Interviewer: The target is small ribosomal subunit protein bS16: MAVKVRLLRGGRKGSPCYSIVAAASSSPRDGKFFEKLGVYHPMLKSENEKRFVVDEARVLHWFSCGAQPTDRVIKLLLNAKFALPEKIQKKWNLKMTKKTNKPKKKEKTA

The starting nanobody, numbered sequentially along its chain: EVQLVESGGGVVQPGGSLRLSCVASRIDDDDFFLAWYRQTPGNQRDWLATIFSDGDAYYADSVKGRFTVSRDNAKNTVYLQMNSLRPEDTALYYCRDYTTYYWGQGTLVTVSS

Computed backbone of the complex, before any changes:
Amino acid sequence: MAVKVRLLRGGRKGSPCYSIVAAASSSPRDGKFFEKLGVYHPMLKSENEKRFVVDEARVLHWFSCGAQPTDRVIKLLLNAKFALPEKIQKKWNLKMTKKTNKPKKKEKTA
Amino acid sequence: EVQLVESGGGVVQPGGSLRLSCVASRIDDDDFFLAWYRQTPGNQRDWLATIFSDGDAYYADSVKGRFTVSRDNAKNTVYLQMNSLRPEDTALYYCRDYTTYYWGQGTLVTVSS
């Protein structure tokens, strides 16, 4: 069974709060998960240490088991200067390269 | 504020059984996700199991088939039934409410002949 490391929305209206969770890919919508790995409070200022808190050892454990982080989780981890495992980092770097490098082809060629 | 009190630890022989309890001030809310962890000396805490308000539970591979988590909402209590205990199960056992910052003090389980 595939495992994702993803955000799970909670909190009150106007004050969203996210849990970072390890969960089965097949059941992301029912709010169930294996382990809660951290919290993300997007409404807190970026210098506030409580804005994004994650258990690094448990995250690395799930990655070692083959769990795949969503793009949102990767962005949060990189912003917090978390060292991603090499395979995940390379995949992310390649994705970002493809996003920025493709020039438009000439459209007037007959 | 949620307060969590673990109990039921003790000394047991290999192959034995033990039931741990975690009493919480409020456990019948969907936002109260209770999980069991354990910590051996010199190591970080390991996740063992998570139980949801409807009684669905998920287990780490290391304990699947030997440990069972359950809840009694009338008593605000979550249980960890540990069977077929091994010396490597010797640890300080914690329950955790995922909505709070705090850990309980834990209950010690020693599996030794």
């Amino acid at each position: 069974m595939a495992v994702k490391v993803r955000l799970l929305r909670g909190g009150r209206k106007g004050s969203p709060c996210y849990s970072i969770v390890a969960a089965a890919s097949s059941s992301p919508r029912d709010g169930k998960f294996f382990e809660k790995l951290g919290v993300y409070h997007p409404m807190l200022k970026s210098e506030n240490e409580k804005r994004f808190v994650v258990d690094e050892a448990r995250v690395l454990h799930w990655f070692s088991c083959g769990a795949q982080p969503t793009d949102r989780v990767i962005k949060l981890l990189l912003n917090a200067k978390f060292a991603l495992p090499e395979k995940i980092q390379k995949k992310w770097n390649l994705k970002m390269t493809k996003k920025t490098n493709k020039p438009k082809k000439k459209e007037k060629t007959a | 504020e949620v307060q969590l009190v673990e109990s039921g630890g003790g000394v047991v022989q290999p192959g034995g059984s033990l039931r741990l309890s975690c009493v919480a001030s409020r456990i019948d809310d969907d936002d109260f996700f209770l999980a069991w962890y354990r910590q051996t000396p010199g190591n970080q805490r390991d996740w063992l199991a998570t139980i949801f308000s409807d009684g669905d539970a998920y287990y780490a591979d290391s304990v699947k088939g030997r440990f069972t988590v359950s809840r009694d909402n009338a008593k605000n209590t979550v249980y960890l039934q540990m069977n077929s205990l091994r010396p490597e199960d010797t640890a300080l056992y914690y329950c955790r409410d995922y909505t709070t910052y705090y850990w309980g003090q834990g209950t010690l389980v020693t599996v030794s002949s």

All structures and binding effects here are computed, not measured.

The first variant is T50Q+F52D, in CDR2. Binder Thr50 hydrogen-bonds to the backbone of target Phe34, and binder Phe52 rests against target Lys32 and Phe33. What does this do to affinity?

Designer: It lowers predicted affinity sharply, leaving no reliable pose. Aspartate gives up the ring's nonpolar surface, and glutamine may be too long for threonine's hydrogen bond. Either could be responsible.

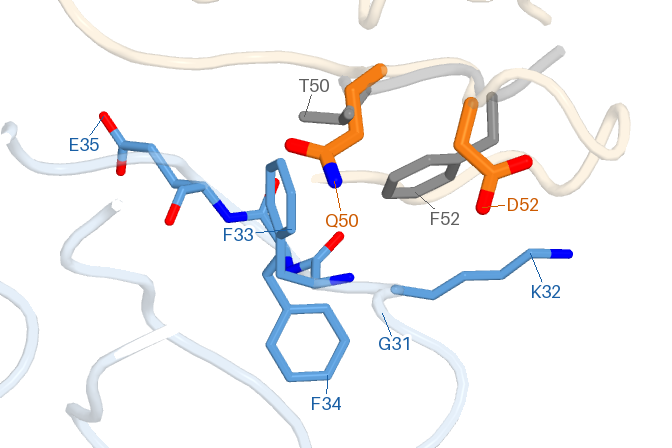
T50Q+F52D overlaid on the earlier pose near target Lys32, Phe33 and Phe34, with old side chains gray, new ones orange and target residues blue. Here and below, any dashes link polar atoms that lie close in one sampled model; a bond that most other predictions lack is treated as absent in the text.

Interviewer: In CDR2, Asp56 forms a salt bridge with target Lys32. In CDR3, Tyr98 touches target Phe33 and Lys36, hydrogen-bonding with the latter. How does D56S+Y98L alter recognition?

Designer: Predicted recognition worsens greatly, with no dependable placement. Losing a negative charge beside the lysine is a plausible cause, though leucine may contribute.

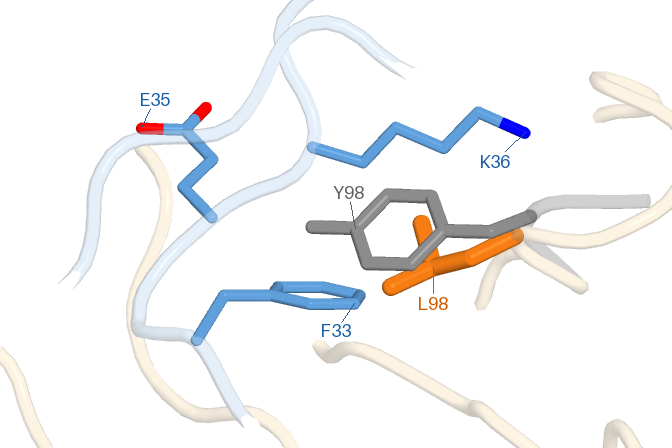
Y98L overlaid on the earlier pose, with target Phe33, Glu35 and Lys36.

Interviewer: D29S+F52Y changes CDR1's Asp29, which has no stable target contact, and adds a hydroxyl to the ring beside target Lys32 and Phe33. Any binding penalty?

Designer: Yes, a large predicted one, and the complex becomes uncertain. The contacts don't explain why such modest replacements cost so much.

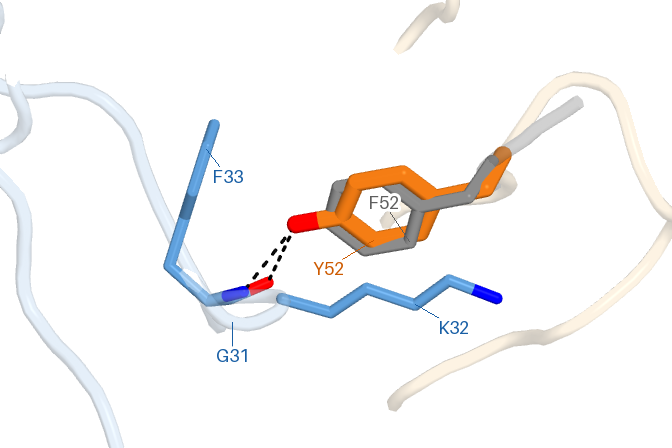
F52Y with target Gly31, Lys32 and Phe33.

Interviewer: Neither Asp30 in CDR1 nor Ser53 in CDR2 steadily touches the target. Does D30S+S53K weaken or strengthen binding?

Designer: It strengthens predicted binding and becomes the incumbent, our best design so far. Neither new residue makes a lasting contact, so the effect is probably indirect, perhaps through loop shape or charge. Binder Phe33 now reaches target Lys36, while framework Tyr37 and Gln44 meet target Arg58 and His61, respectively. Binder Trp47 and Tyr98 lose some contacts.

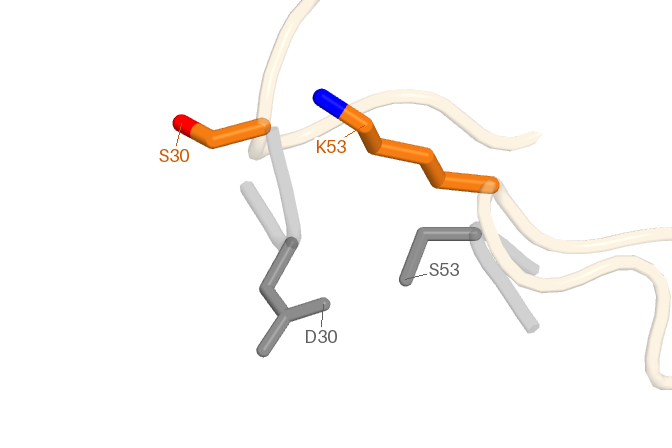
D30S+S53K, with no target residue near enough to draw.

Interviewer: F52Y+D54N alters the ring against target Lys32 and Phe33, along with CDR2's Asp54, which pairs with that lysine. Helps, hurts, or neutral?

Designer: It hurts badly in the prediction, and no clear pose emerges. Asparagine keeps aspartate's size without its charge, so the missing salt bridge is a suspect, but the tyrosine's share is unknown.

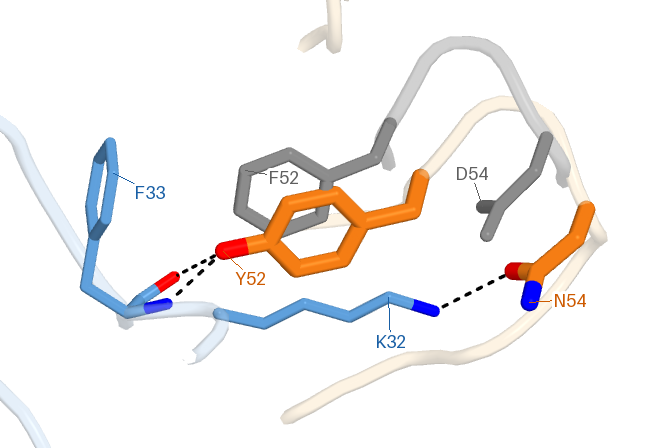
F52Y+D54N with target Lys32 and Phe33.

Interviewer: Next is F33S+D54Y+Y58W. The binder's Phe33, in CDR1, touches target Phe33 and Lys36. Asp54 pairs with target Lys32, and CDR2's Tyr58 lies against target Lys32 and Phe34. What is the expected outcome?

Designer: Probably much diminished binding, with no trustworthy arrangement. The variant removes a hydrophobic side chain and a charge while enlarging a ring, and any of these could disrupt the fit.

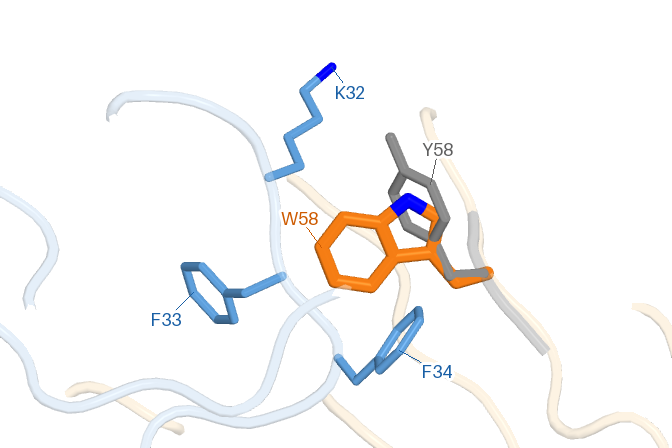
Y58W overlaid on the earlier pose, with target Lys32, Phe33 and Phe34.

Interviewer: Phe52 and Asp56 both lean on target Lys32, the first also touching target Phe33, the second forming a salt bridge. What does F52M+D56E do to affinity?

Designer: Predicted affinity falls steeply, and the binder finds no convincing position. Hydrophobicity and charge are preserved, so shape may matter: methionine lacks a flat ring, and glutamate reaches farther.

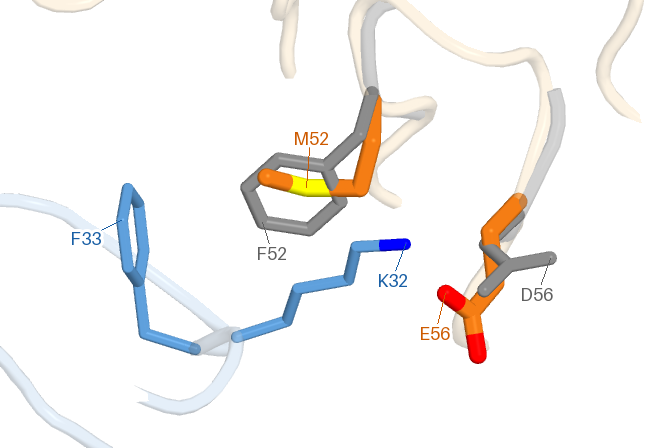
F52M+D56E overlaid on the earlier pose, with target Lys32 and Phe33.

Interviewer: F33I+T99S replaces the binder ring touching target Phe33 and Lys36, plus a CDR3 threonine with no regular contact. How does recognition change?

Designer: It improves in the model, making this the incumbent. Ile33 keeps the contact with target Phe33 but not Lys36. Binder Trp47 and Tyr98 gain packing on target Glu35, and Tyr98 returns to target Phe33, while the contacts with target Arg58 and His61 lapse. A compact hydrophobic residue may let its neighbours settle closer, though Ser99, still out of contact, could matter too.

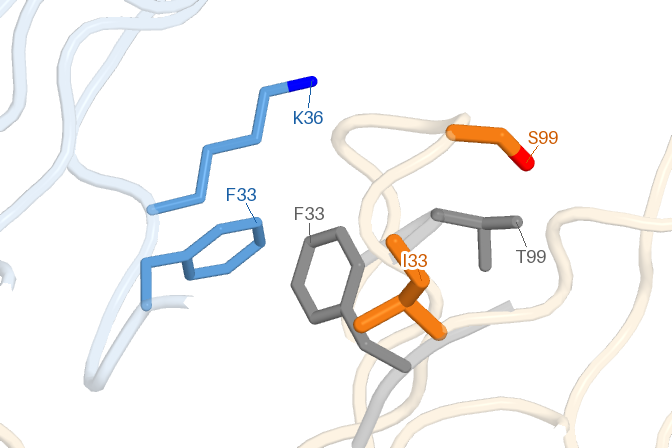
F33I+T99S with target Phe33 and Lys36.

Interviewer: Phe52 still sits against target Lys32 and Phe33. Tyr98 spans target Phe33, Glu35 and Lys36, with hydrogen bonds to Lys36. Any penalty from F52G+Y98F?

Designer: A heavy one is predicted, with no credible pose. Glycine removes the entire side chain and may loosen CDR2, which seems more disruptive than losing Tyr98's hydroxyl, but the effects aren't separated.

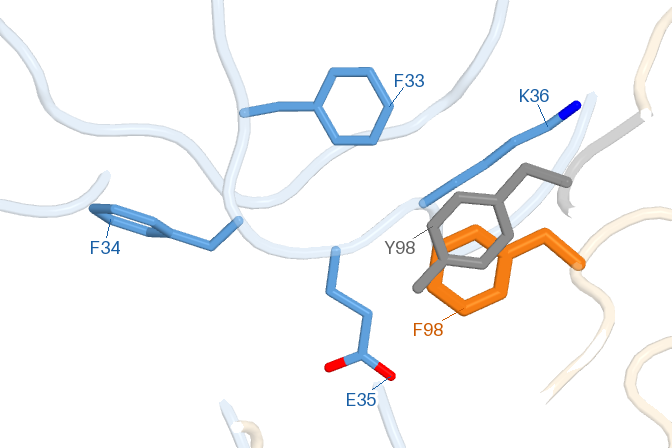
Y98F with target Phe33, Phe34, Glu35 and Lys36.

Interviewer: F52Y+Y59F+Y98S changes those same positions and CDR2's Tyr59, which has no persistent contact. Does binding weaken or strengthen?

Designer: It is predicted to strengthen, and this becomes the incumbent. The pose shifts. Tyr52 lies against target Lys32 and hydrogen-bonds to the backbone of target Phe33, while Ser98 touches target Lys36 and Phe59 grazes target Met1. Framework Tyr37 regains target Arg58, and Gln44 and Arg45 engage target His61. Some contacts go, including binder Trp47's hydrogen bond to target Phe34.

F52Y appeared in two much poorer variants, so its value seems to depend on context. Perhaps shrinking residue 98 permits a pose that suits the hydroxyl.

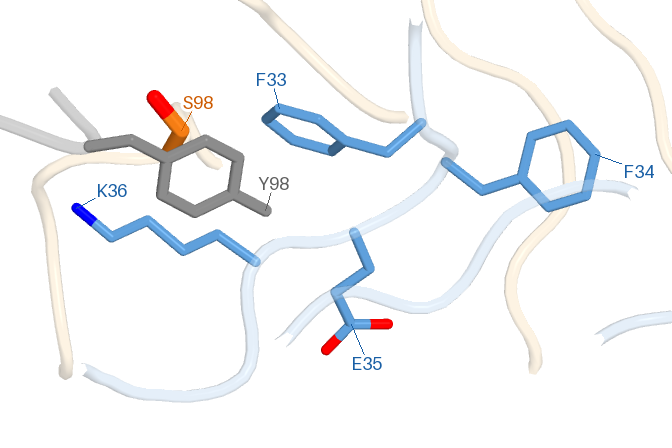
Y98S with target Phe33, Phe34, Glu35 and Lys36.

Interviewer: Binder Ile33 touches target Phe33, Thr50 packs and hydrogen-bonds at target Phe34, and Tyr52 meets target Lys32 and Phe33. How do you rate I33M+T50E+Y52E?

Designer: It hurts predicted binding severely, leaving the placement unresolved. The glutamates would put charge against aromatic rings and backbone, where shedding water is probably costly.

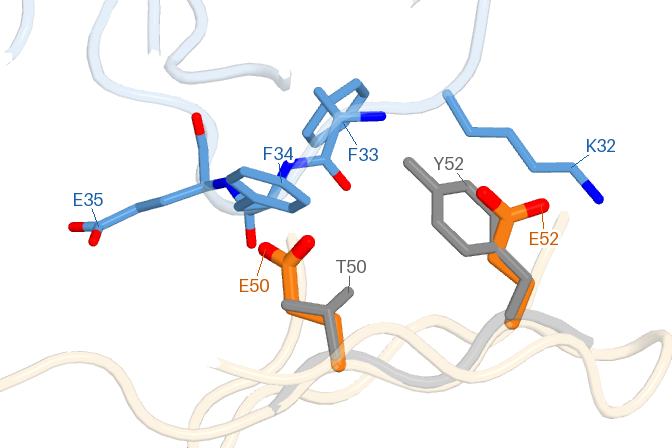
T50E+Y52E overlaid on the earlier pose, with target Lys32, Phe33, Phe34 and Glu35.

Interviewer: D54E+F59L lengthens an acid paired with target Lys32 and replaces the ring brushing target Met1. What should we expect?

Designer: Probably unchanged binding, so the incumbent stays. Glu54 keeps the salt bridge, Leu59 still only skims Met1, and binder Ser98 picks up target Phe33. Charge appears to matter more than length at 54, and 59 looks peripheral.

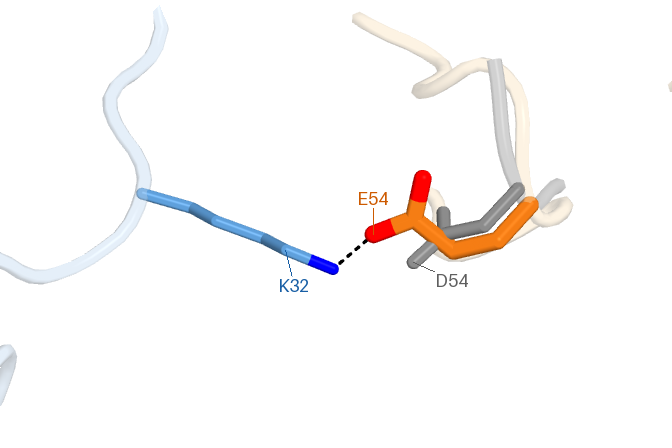
D54E with target Lys32.

Interviewer: Now A35Y+Y52K+R96N. Binder Ala35 lightly touches target Phe34, and Tyr52 engages target Lys32 and Phe33. CDR3's Arg96 forms a salt bridge with target Glu35 but lies near the like-charged target Arg58. What happens to affinity?

Designer: Computed affinity drops a long way, with no settled pose. Tyrosine may crowd position 35, and Lys52 would face another lysine. Asn96 removes a possible repulsion but sacrifices the salt bridge too.

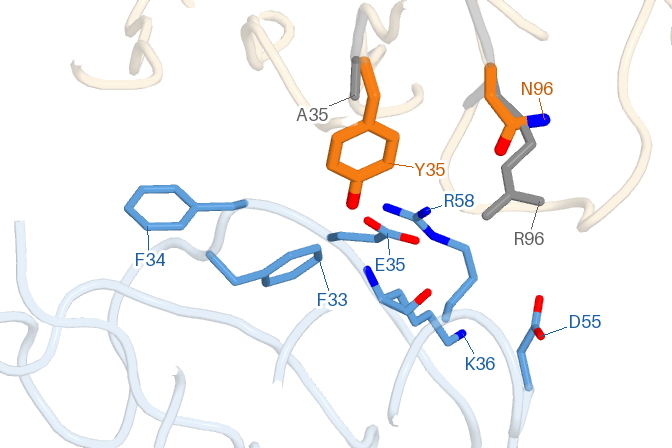
A35Y+R96N overlaid on the earlier pose, with target Phe34, Glu35 and Arg58.

Interviewer: Thr50, Tyr52 and Tyr58 together cover target Lys32 through Phe34. How does T50Y+Y52M+Y58Q affect recognition?

Designer: Modelled recognition is far worse, and the docking is uncertain. Two flat rings become flexible chains while a bulky ring replaces the small threonine, probably spoiling the fit to this stretch.

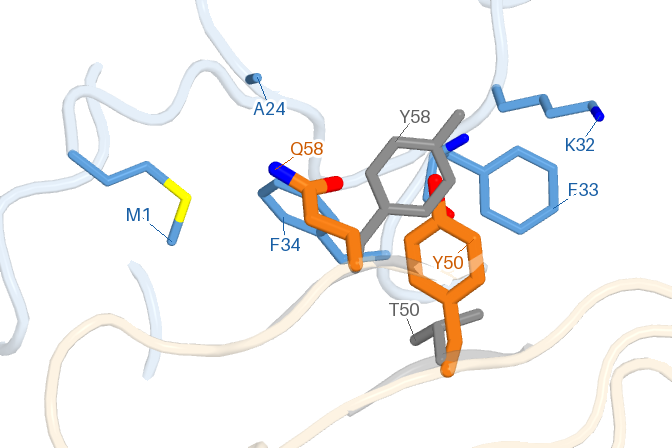
T50Y+Y58Q overlaid on the earlier pose, with target Lys32, Phe33 and Phe34.

Interviewer: T50S+Y58R+R96T changes the threonine bonded to target Phe34, the tyrosine against target Lys32 and Phe34, and the arginine paired with target Glu35. Is there a penalty?

Designer: Yes, a large one in the prediction, with no well-defined complex. Serine keeps a hydroxyl, but the binder's new arginine could repel target Lys32, and Thr96 cannot supply the salt bridge.

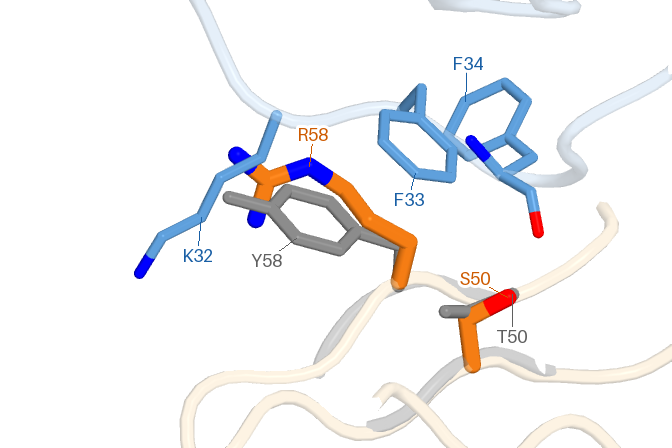
T50S+Y58R overlaid on the earlier pose, with target Lys32, Phe33 and Phe34.

Interviewer: Thr50 and Tyr52 hydrogen-bond to the target backbone, and Ser98 touches target Lys36. Does T50M+Y52N+S98E weaken or strengthen binding?

Designer: It greatly weakens predicted binding, and no firm pose remains. Methionine has no hydroxyl, and asparagine lacks tyrosine's reach and surface. Any attraction between Glu98 and target Lys36 apparently fails to compensate.

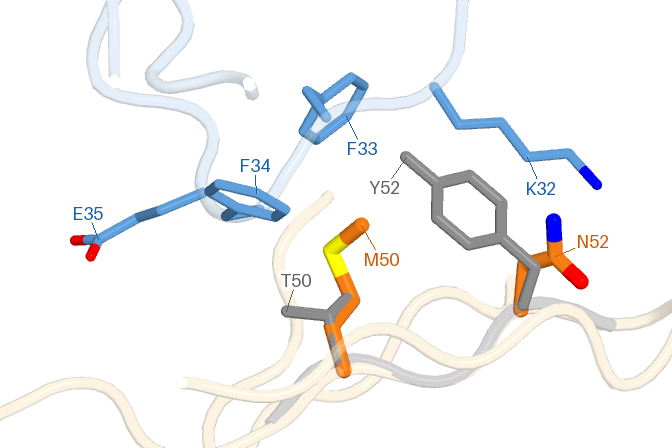
T50M+Y52N overlaid on the earlier pose, with target Lys32, Phe33 and Phe34.

Interviewer: I33T+Y52E replaces the isoleucine on target Phe33 and the tyrosine beside target Lys32 and Phe33. Helps, hurts, or neutral?

Designer: It hurts considerably in the model, with no assured binding position. Both replacements reduce nonpolar surface around target Phe33, which a nearby lysine's attraction to glutamate seems unable to offset.

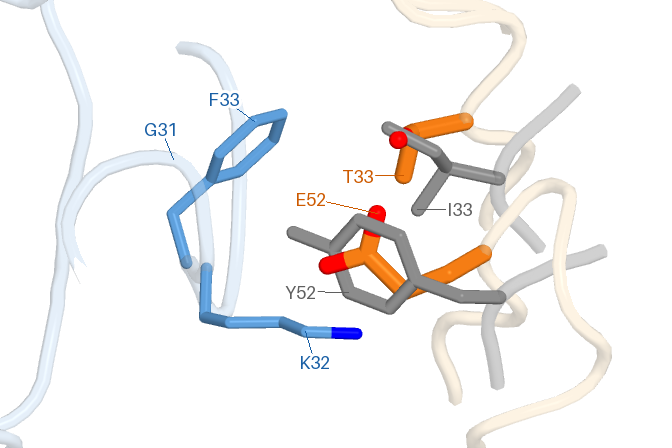
I33T+Y52E with target Gly31, Lys32 and Phe33.

Interviewer: Which design comes out best overall?

Designer: The incumbent carrying D30S+F33I+F52Y+S53K+Y59F+Y98S+T99S. Its predicted binding is far better than the starting design's, and its modelled interface is confident.

Its sequence is: EVQLVESGGGVVQPGGSLRLSCVASRIDDSDFILAWYRQTPGNQRDWLATIYKDGDAYFADSVKGRFTVSRDNAKNTVYLQMNSLRPEDTALYYCRDSSTYYWGQGTLVTVSS

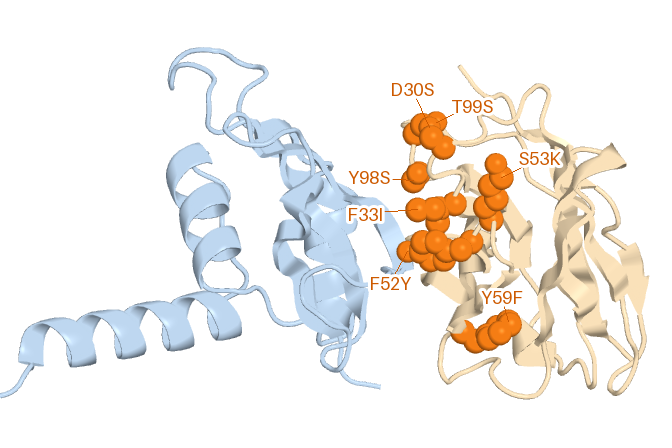
The final complex, with the target pale blue, the binder pale orange and side chains that differ from the start as orange spheres.

Interviewer: What does this target want from a binder?

Designer: The predictions favor a close fit along target Lys32 to Lys36. Around Lys32, that means acids at binder positions 54 and 56, with aspartate or glutamate serving at 54, and aromatic rings at 52 and 58. Hydrophobic Ile33 covers target Phe33, small Thr50 bonds to the backbone of target Phe34, and Arg96 pairs with target Glu35. Serine can suffice at 98, beside target Lys36.

The framework contributes too. Binder Tyr37 meets target Glu35 and Arg58, Trp47 packs against target Met1, Phe34 and Trp62, residues 44 to 46 engage target His61, and Asp61 holds target Met1.

The predictions argue against nonaromatic residues at 52, bulk or charge at 50, and removing the acids or Arg96. Every variant combines replacements, however, so these preferences are inferences about individual positions and may shift with the pose.